# Mutating a nanobody against a polymerase beta nucleotidyltransferase domain

The target was a polymerase beta nucleotidyltransferase domain-containing protein from Bacteroidota.

Target sequence: MSDKSEYGLLVEDLELIISILEKNDRIKEIVLFGSRAKGNYSDGSDIDLALKGDNLELRDLTNVKIDLDGLLIPNKIDLVIFNRITEKALIEHIQRVGIVLYKRV

Starting nanobody (numbered sequentially along the chain): QVQLQESGGGLVQAGGSLRLSCAASGQTSGILRMGWFRQAPGKEREFVALILSRDGSTYYADSVQGRFTISRDNAETTVYLQMNSLKPEDTAVYYCAAAVRLVGSSPPYKSYWGQGTQVTVSS

Here is the predicted structure of the unmutated complex.
């Protein structure tokens, strides 16, 4: 595809999102899930990201959300901490269709 | 290094129209996107409309789709929000915002915000 990723997002926007998230050393892996990972998204679909890492806390989400809001990307970016998910169906969805966008060495 | 100045807010009856303007000044060459956000009392600030500098693509919140139109002037330093078929729930302070690329910074961008302009829609 030209300037868009196979997930319906501008490659430049995806790179900016990853660059913001990777600044937090506690985030080890970023996994795309939801409609964009399944391929049944629309232009307005949310960007659903599961964050993996040791000792991630809700305050880690708050700080990165502030930085992400500064990009003025029109889509809602939904962040979840993978290890805090209690819903089995969501865990299984992420494991089945999740796409690893970033993994720290 | 970018200043944003909104104008055009006011009081209007439901079903009416308003046109907001936002003039950008300063170091505007790095603007990636400009848009409008709004905040009603007691609510979180929410996205309204956005226009990309790259290709002029426009994006709208579902709540305003078909009623609001974002556009820009030829110099691409002023953006407009044409608001038609206004409803009382559109009452809010409307903020202009711009995301600007910063060379050599982390993160490599910075957002700038105007002071806001009040829009009040009465029934």
């Amino acid at each position: 595809m030209s300037d868009k990723s196979e997930y319906g997002l501008l490659v430049e926007d995806l790179e900016l999102i990853i660059s913001i998230l990777e600044k937090n050393d506690r985030i080890k892996e970023i996994v795309l899930f939801g409609s964009r990972a399944k391929g049944n998204y629309s232009d307005g679909s949310d960007i659903d990201l599961a964050l993996k890492g040791d000792n991630l806390e809700l305050r880690d989400l708050t700080n990165v959300k502030i930085d992400l809001d500064g990009l003025l990307i029109p889509n809602k970016i939904d962040l979840v901490i993978f290890n805090r998910i209690t819903e089995k169906a969501l865990i299984e969805h992420i494991q089945r269709v999740g796409i690893v966008l970033y993994k720290r060495v | 290094q970018v200043q944003l100045q909104e104008s055009g807010g006011g009081l209007v009856q439901a079903g009416g129209s308003l046109r907001l303007s936002c003039a950008a000044s300063g170091q505007t060459s790095g603007i990636l996107r400009m848009g409008w956000f709004r905040q009603a009392p007691g609510k979180e600030r929410e996205f309204v409309a956005l226009i990309l500098s790259r290709d002029g693509s426009t994006y709208y919140a579902d709540s305003v789709q078909g009623r609001f139109t974002i556009s820009r002037d030829n110099a691409e330093t002023t953006v407009y929000l044409q608001m038609n078929s206004l409803k009382p729930e559109d009452t809010a302070v409307y903020y202009c915002a711009a995301a600007v690329r910063l060379v050599g910074s982390s993160p490599p961008y910075k957002s700038y915000w105007g002071q806001g302009t009040q829009v009040t829609v009465s029934s």

All structures and outcomes were computed, not measured, with each effect taken from a comparison of predicted complexes.

1. A99L, in the binder's CDR3, was predicted to enhance affinity over the starting design. Ala99 had rested against only the target's Leu72, whereas Leu99 also reached Leu16 and Leu71. The longer nonpolar side chain probably covered a cluster of leucines that a methyl group had left partly exposed. Elsewhere, the binder's Arg33 gained a salt bridge to the target's Glu12 and a hydrogen bond to the Leu72 backbone, and the binder's Asp55 met the target's Met1. The mutation was carried forward.

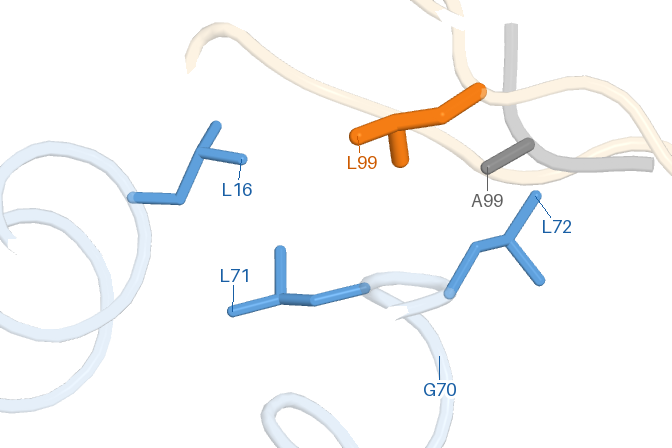
A99L near the target's Leu16, Leu71 and Leu72, with the old side chain in gray, the new one in orange and target residues in blue. In every panel, a dashed line is a polar contact in that particular model; the discussion ignores those that don't recur across predictions.

2. The next mutant, A98P in CDR3, was predicted to be a looser binder than the best design so far. Alanine and proline both only grazed the target's Leu72, so the contacts did not explain the loss. Proline restricts the backbone and removes an amide hydrogen, which may have disturbed the base of CDR3. Ala98 was retained.

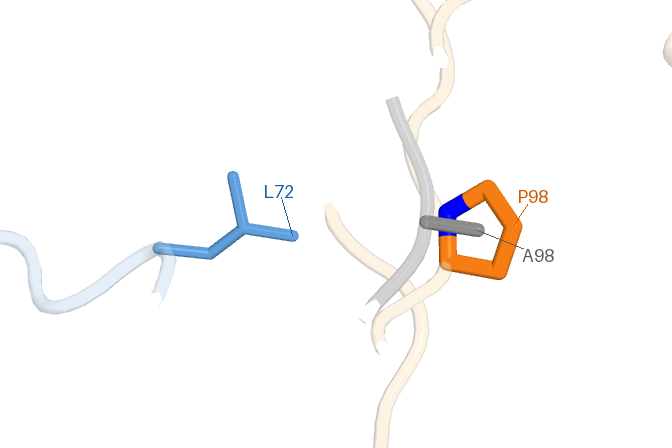
A98P beside the target's Leu72.

3. Set against the best design so far, the CDR2 mutant R54K was modelled as an equivalent binder. Arg54 had formed a salt bridge with the target's Asp3 in the starting design, but by this stage it merely brushed Ser2. Lys54 kept the positive charge and made no consistent contact with the target. There was apparently little to lose here, and the mutation was not adopted.

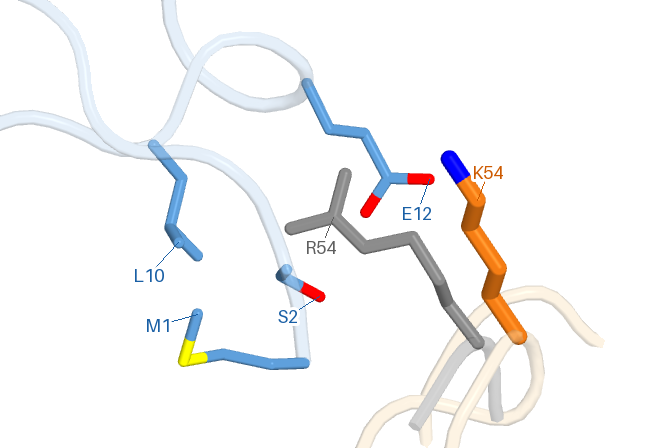
R54K with the target's Met1, Ser2, Leu10 and Glu12.

4. The double mutant carrying L52S in CDR2 and L99I in CDR3 was expected to bind about as well as the best design so far. Position 52 had only slight contact with the target's Leu10, whether as leucine or serine. Ile99, which branches closer to the backbone than leucine, held the target's Leu71 and Leu72 but lost Leu16.

The nanobody also shifted on the target. Its Arg33 gave up the Glu12 salt bridge and moved its hydrogen bond from the backbone of Leu72 to that of Leu71, while its Asp55 left Met1. In exchange, the binder's Arg54 formed a salt bridge with the target's Glu12, and its Leu32 settled against the same residue. These gains and losses may have cancelled. Neither mutation was kept.

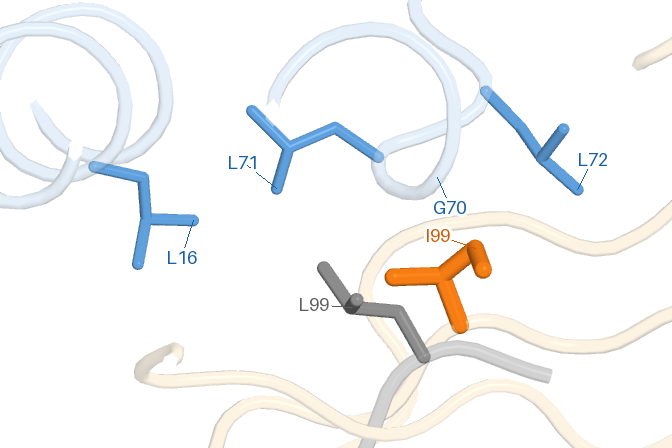
L99I with the target's Leu16, Gly70, Leu71 and Leu72.

5. Combining L32I in CDR1 with A97I in CDR3 raised predicted affinity above that of the best design so far. Ile32, like the leucine before it, scarcely reached the target's Glu12. Ile97 lay against the target's Leu72 as Ala97 had, but with more nonpolar surface to offer.

The surrounding contacts rearranged. The binder's Arg33 gained a hydrogen bond to the target's Leu71 backbone, and framework residues Phe37 and Phe47 picked up the target's Asp69 and Leu72, respectively. The binder's Leu99 and Trp113 lost Leu72, and its Ser111 lost a hydrogen bond to the target's Gly70 backbone. A closer fit around Leu72 was a plausible explanation, although the two mutations were not tested separately. Both were carried forward.

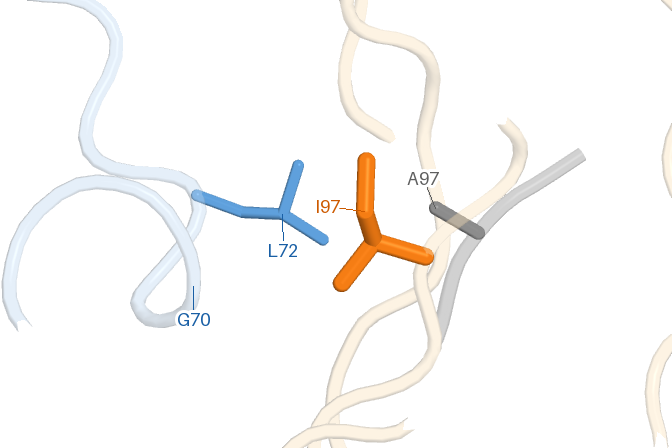
A97I with the target's Gly70 and Leu72.

6. R33P, in CDR1, gave a far looser predicted binder than the best design so far, and the mutant could not be placed reliably on the target. Arg33 had formed salt bridges with the target's Glu12 and Asp13, donated hydrogen bonds to the backbone of Leu71 and Leu72, and lain against Leu72. It thus linked an acidic helix to the neighboring hydrophobic segment. Proline has neither the charge, the donors nor the reach for that role, which probably accounted for the loss. Arg33 stayed.

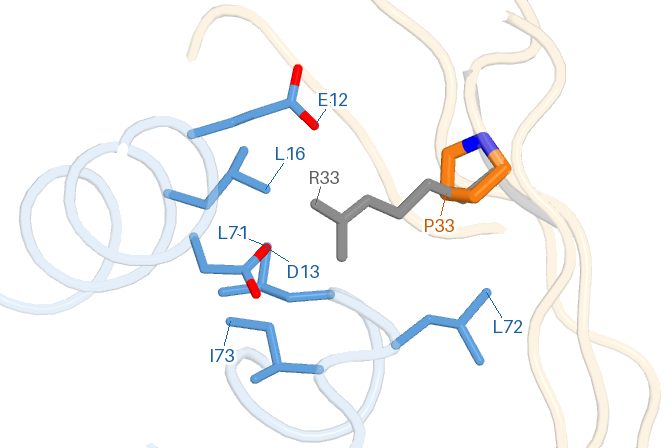
R33P laid onto the earlier design's pose, with the target's Glu12, Asp13, Leu71 and Leu72.

7. Compared with the best design so far, R33W was predicted to be a much weaker binder, again with no dependable placement. Tryptophan is large and can donate a hydrogen bond, but it is rigid and uncharged, so it could not reproduce arginine's salt bridges to the target's Glu12 and Asp13. Taken with the proline result, this suggested that the position needed arginine's charge and hydrogen bonding, and that bulk was no substitute. The mutation was discarded.

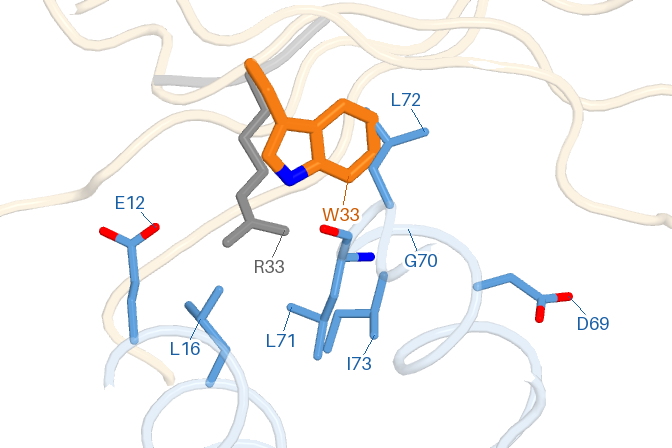
R33W laid onto the earlier design's pose, with the target's Glu12, Leu16, Leu71 and Leu72.

8. The CDR2 mutant L50A was computed to bind better than the best design so far. Leu50 had pressed against the target's Leu72, which Ala50 only just touched. The binder's Arg33 also lost its hydrogen bond to the Leu72 backbone. However, the binder's Phe47 gained contact with the target's Ile73, and its Pro107 with Lys23. Trimming the leucine may have relieved crowding and let the nanobody seat more fully at other points. L50A was carried forward.

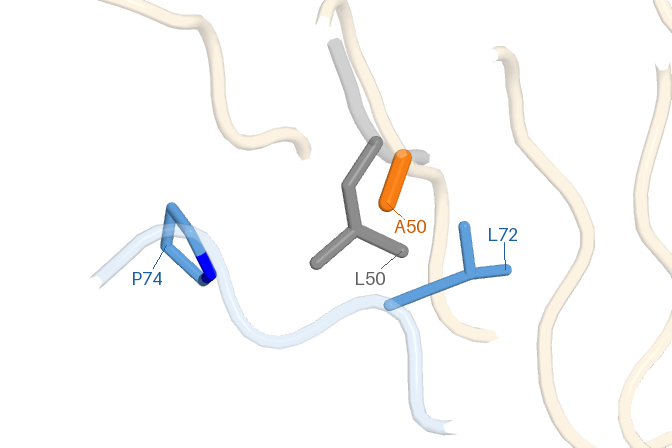
L50A with the target's Leu72 and Pro74.

9. Together, R33I in CDR1 and I97S in CDR3 sharply reduced predicted affinity relative to the best design so far, and left the binding position uncertain. Isoleucine could not supply Arg33's salt bridges to the target's Glu12 and Asp13 or its hydrogen bond to the Leu71 backbone. Serine put a small polar group where Ile97 had covered the target's Gly70 and Leu72. The earlier replacements suggested that losing Arg33 could have been enough, so the cost of I97S remained unknown. Neither was kept.

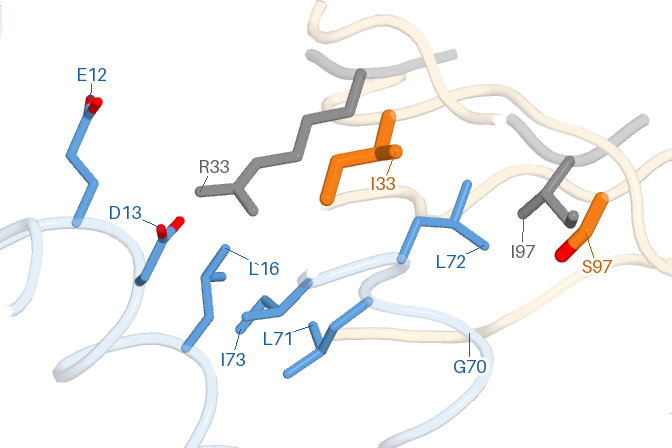
R33I and I97S with the target's Glu12, Asp13, Gly70, Leu71 and Leu72.

10. With G35R in CDR1, the nanobody was predicted to bind far more loosely than the best design so far, and no trustworthy complex emerged. Gly35 had made only marginal contact with the target's Leu72. Its value may have lain in the space it left for that leucine, which a long, charged side chain would have invaded. Gly35 was retained.

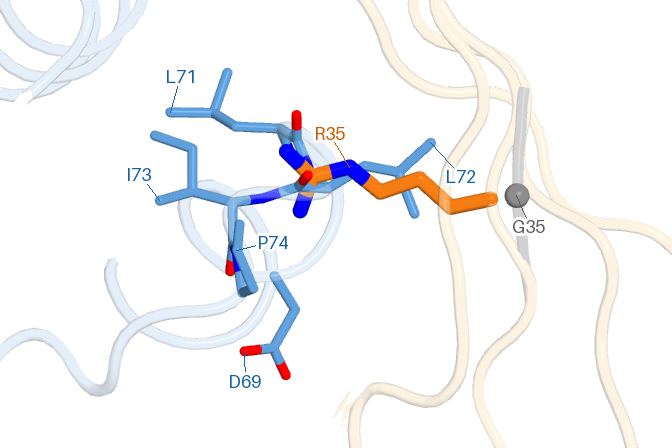
G35R laid onto the earlier design's pose, with the target's Asp69, Leu71, Leu72 and Ile73.

11. G35K, set against the best design so far, was modelled as a much weaker binder that could not be positioned with any certainty. Lysine is slimmer than arginine, but it would still have brought length and charge next to the target's Leu72, where glycine had no side chain at all. Crowding, burial of a charge, or both could have been responsible. The mutation was dropped.

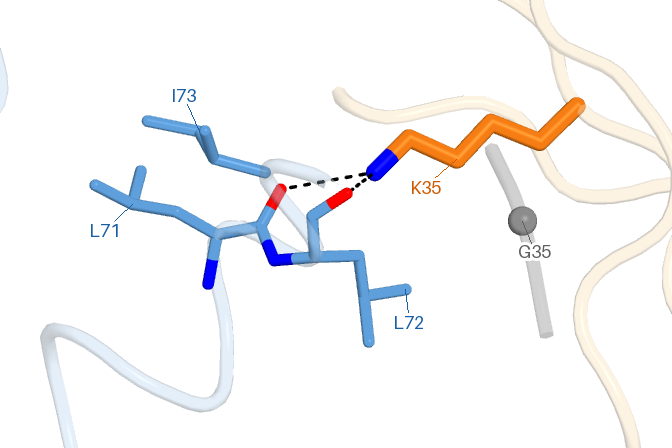
G35K with the target's Leu71, Leu72 and Ile73.

12. The CDR3 mutant P107D was expected to bind better than the best design so far. Pro107 had rested against Lys23, on a helix of the target. Asp107 preserved that contact and added a salt bridge to the lysine, with no other contacts changing. Pairing the positive charge with a carboxylate was the likely source of the gain. P107D was carried forward.

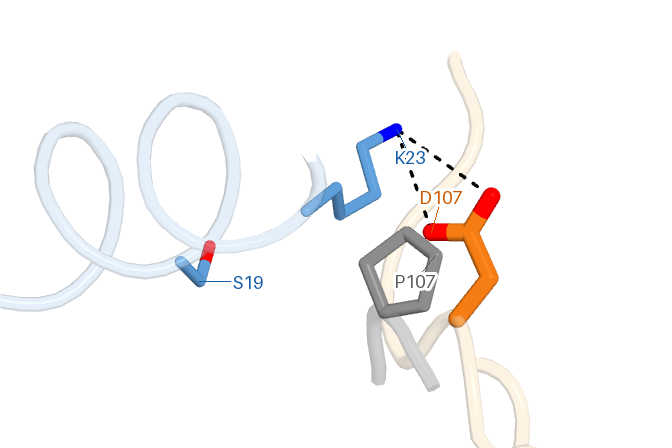
P107D with the target's Ser19 and Lys23.

13. G35N caused a large drop in predicted affinity from the best design so far and yielded no credible binding arrangement. Asparagine is neutral and shorter than arginine or lysine, so positive charge alone could not explain the losses at this position. More likely, the space between the binder's Gly35 and the target's Leu72 could not take a polar side chain of even moderate size. Glycine stayed in place.

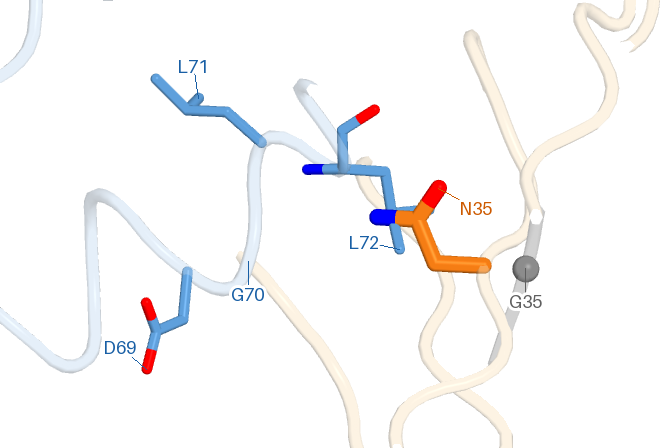
G35N laid onto the earlier design's pose, with the target's Asp69, Gly70, Leu71 and Leu72.

14. A50V produced a binder predicted to be about as tight as the best design so far. Val50 made firm contact with the target's Leu72, which Ala50 had only skimmed, and the binder's Arg33 recovered its hydrogen bond to the Leu72 backbone. These additions brought no clear benefit. The position seemed to accept either small nonpolar residue, with leucine perhaps slightly too long. Ala50 was retained.

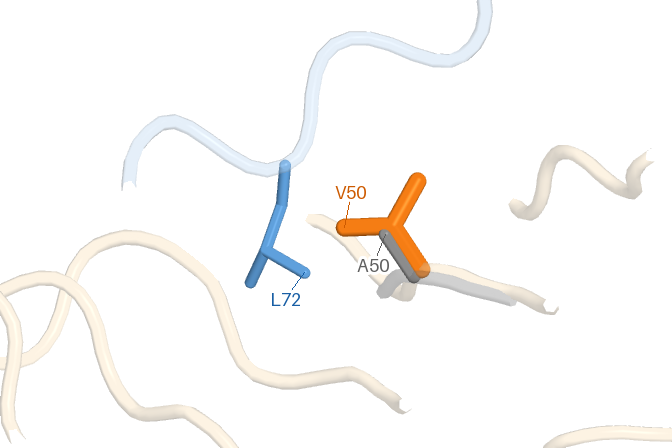
A50V beside the target's Leu72.

15. Relative to the best design so far, P108K in CDR3 was an equivalent binder in the predictions. Pro108 had no persistent contact with the target, whereas Lys108 formed a salt bridge with the target's Glu22. The neighboring Asp107, however, no longer lay closely against the target's Lys23. That loss may have offset the new charge pair, or the pair may have been too exposed to water to add much. The mutation was not adopted.

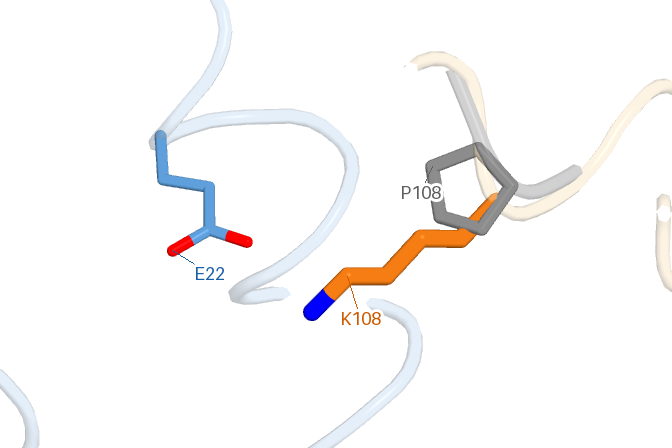
P108K beside the target's Glu22.

16. The CDR3 double mutant L99I and Y109K was predicted to bind far worse than the best design so far. Ile99 kept the target's Leu71 but exchanged Leu16 for Leu72. Tyr109 had covered the target's Leu16 and Ser19, whereas Lys109 touched only Leu16. The binder's Ile97 and Ser111 both lost the target's Gly70, and its Asp107 lost close packing with Lys23, although its Tyr59 gained Leu10.

Both mutations probably reduced the nonpolar cover over Leu16, loosening CDR3 as a whole. L99I had been tolerated alongside L52S, which pointed toward the loss of the aromatic ring, but Y109K was never tested alone. Both were discarded.

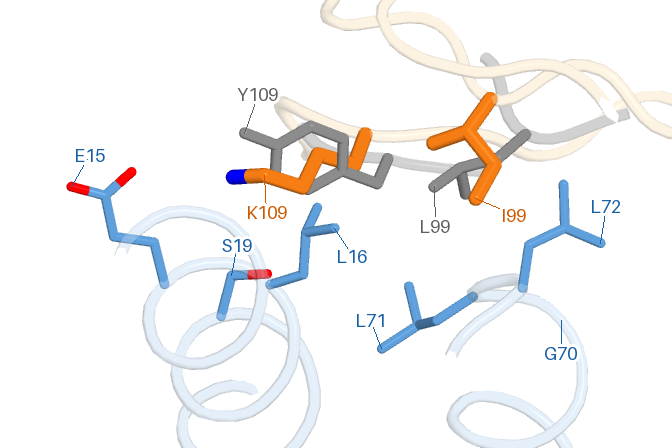
L99I and Y109K with the target's Leu16, Ser19, Gly70, Leu71 and Leu72.

17. Y59N, in CDR2, left predicted affinity about level with the best design so far. Asn59 stayed against the target's Pro74 as Tyr59 had. The binder's Arg45 gained contact with the target's Ile66, and its Ala50 moved into closer contact with Leu72. An aromatic ring was apparently not essential at position 59, but the mutation offered no advantage and was not kept.

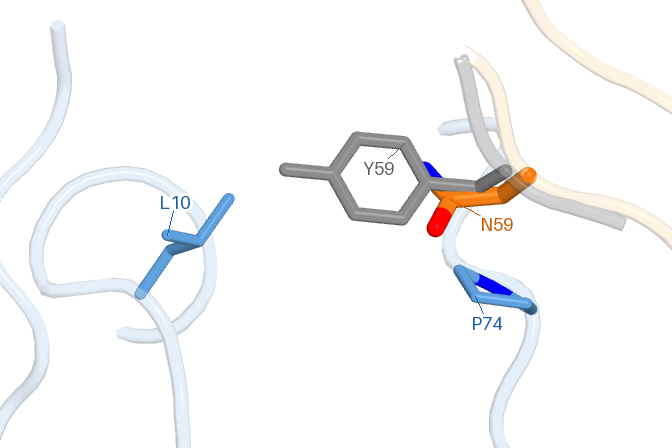
Y59N with the target's Leu10 and Pro74.

The best design overall was the mutant from trial 12, carrying L32I, L50A, A97I, A99L and P107D. It was predicted to bind far better than the starting nanobody, and its interface was modelled with confidence.

Final nanobody: QVQLQESGGGLVQAGGSLRLSCAASGQTSGIIRMGWFRQAPGKEREFVAAILSRDGSTYYADSVQGRFTISRDNAETTVYLQMNSLKPEDTAVYYCIALVRLVGSSDPYKSYWGQGTQVTVSS

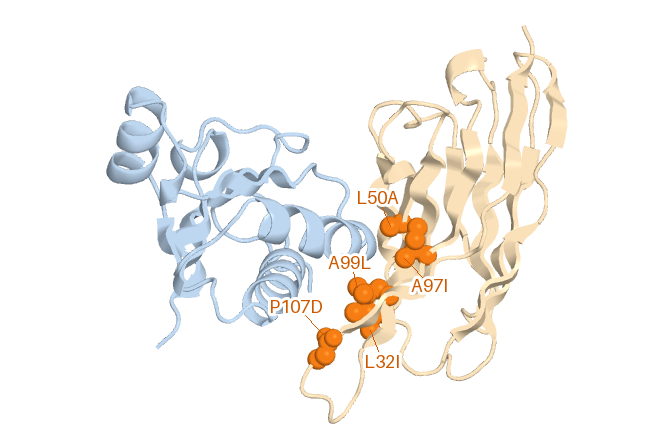
The whole final complex, with the target in pale blue, the binder in pale orange and the side chains that differ from the start as orange spheres.

Against this target, the predictions favored a nonpolar pocket around the target's Leu72, with charged residues at its edges. The binder's Phe37, Phe47 and Ile97 contacted that leucine, while Gly35 and a small residue at 50, alanine or valine, appeared to leave it room. Ser111 and Trp113 lay along the target's Asp69–Gly70 stretch. In CDR3, the preferred combination was leucine at 99, spanning the target's Leu16 and Leu71, and tyrosine at 109, covering Leu16 and Ser19.

Among the charged positions, the predictions most strongly favored arginine at binder position 33, where it bridged to the target's Glu12 and Asp13 and bonded to the Leu71 backbone. They also favored aspartate at 107, opposite the target's Lys23. Binder positions 54, 59 and 108 tolerated the substitutions tried, and an added contact there did not by itself raise predicted affinity. The changes to avoid, by these predictions, were replacing Arg33, putting a polar or charged side chain at 35, introducing proline at 98, and combining isoleucine at 99 with lysine at 109.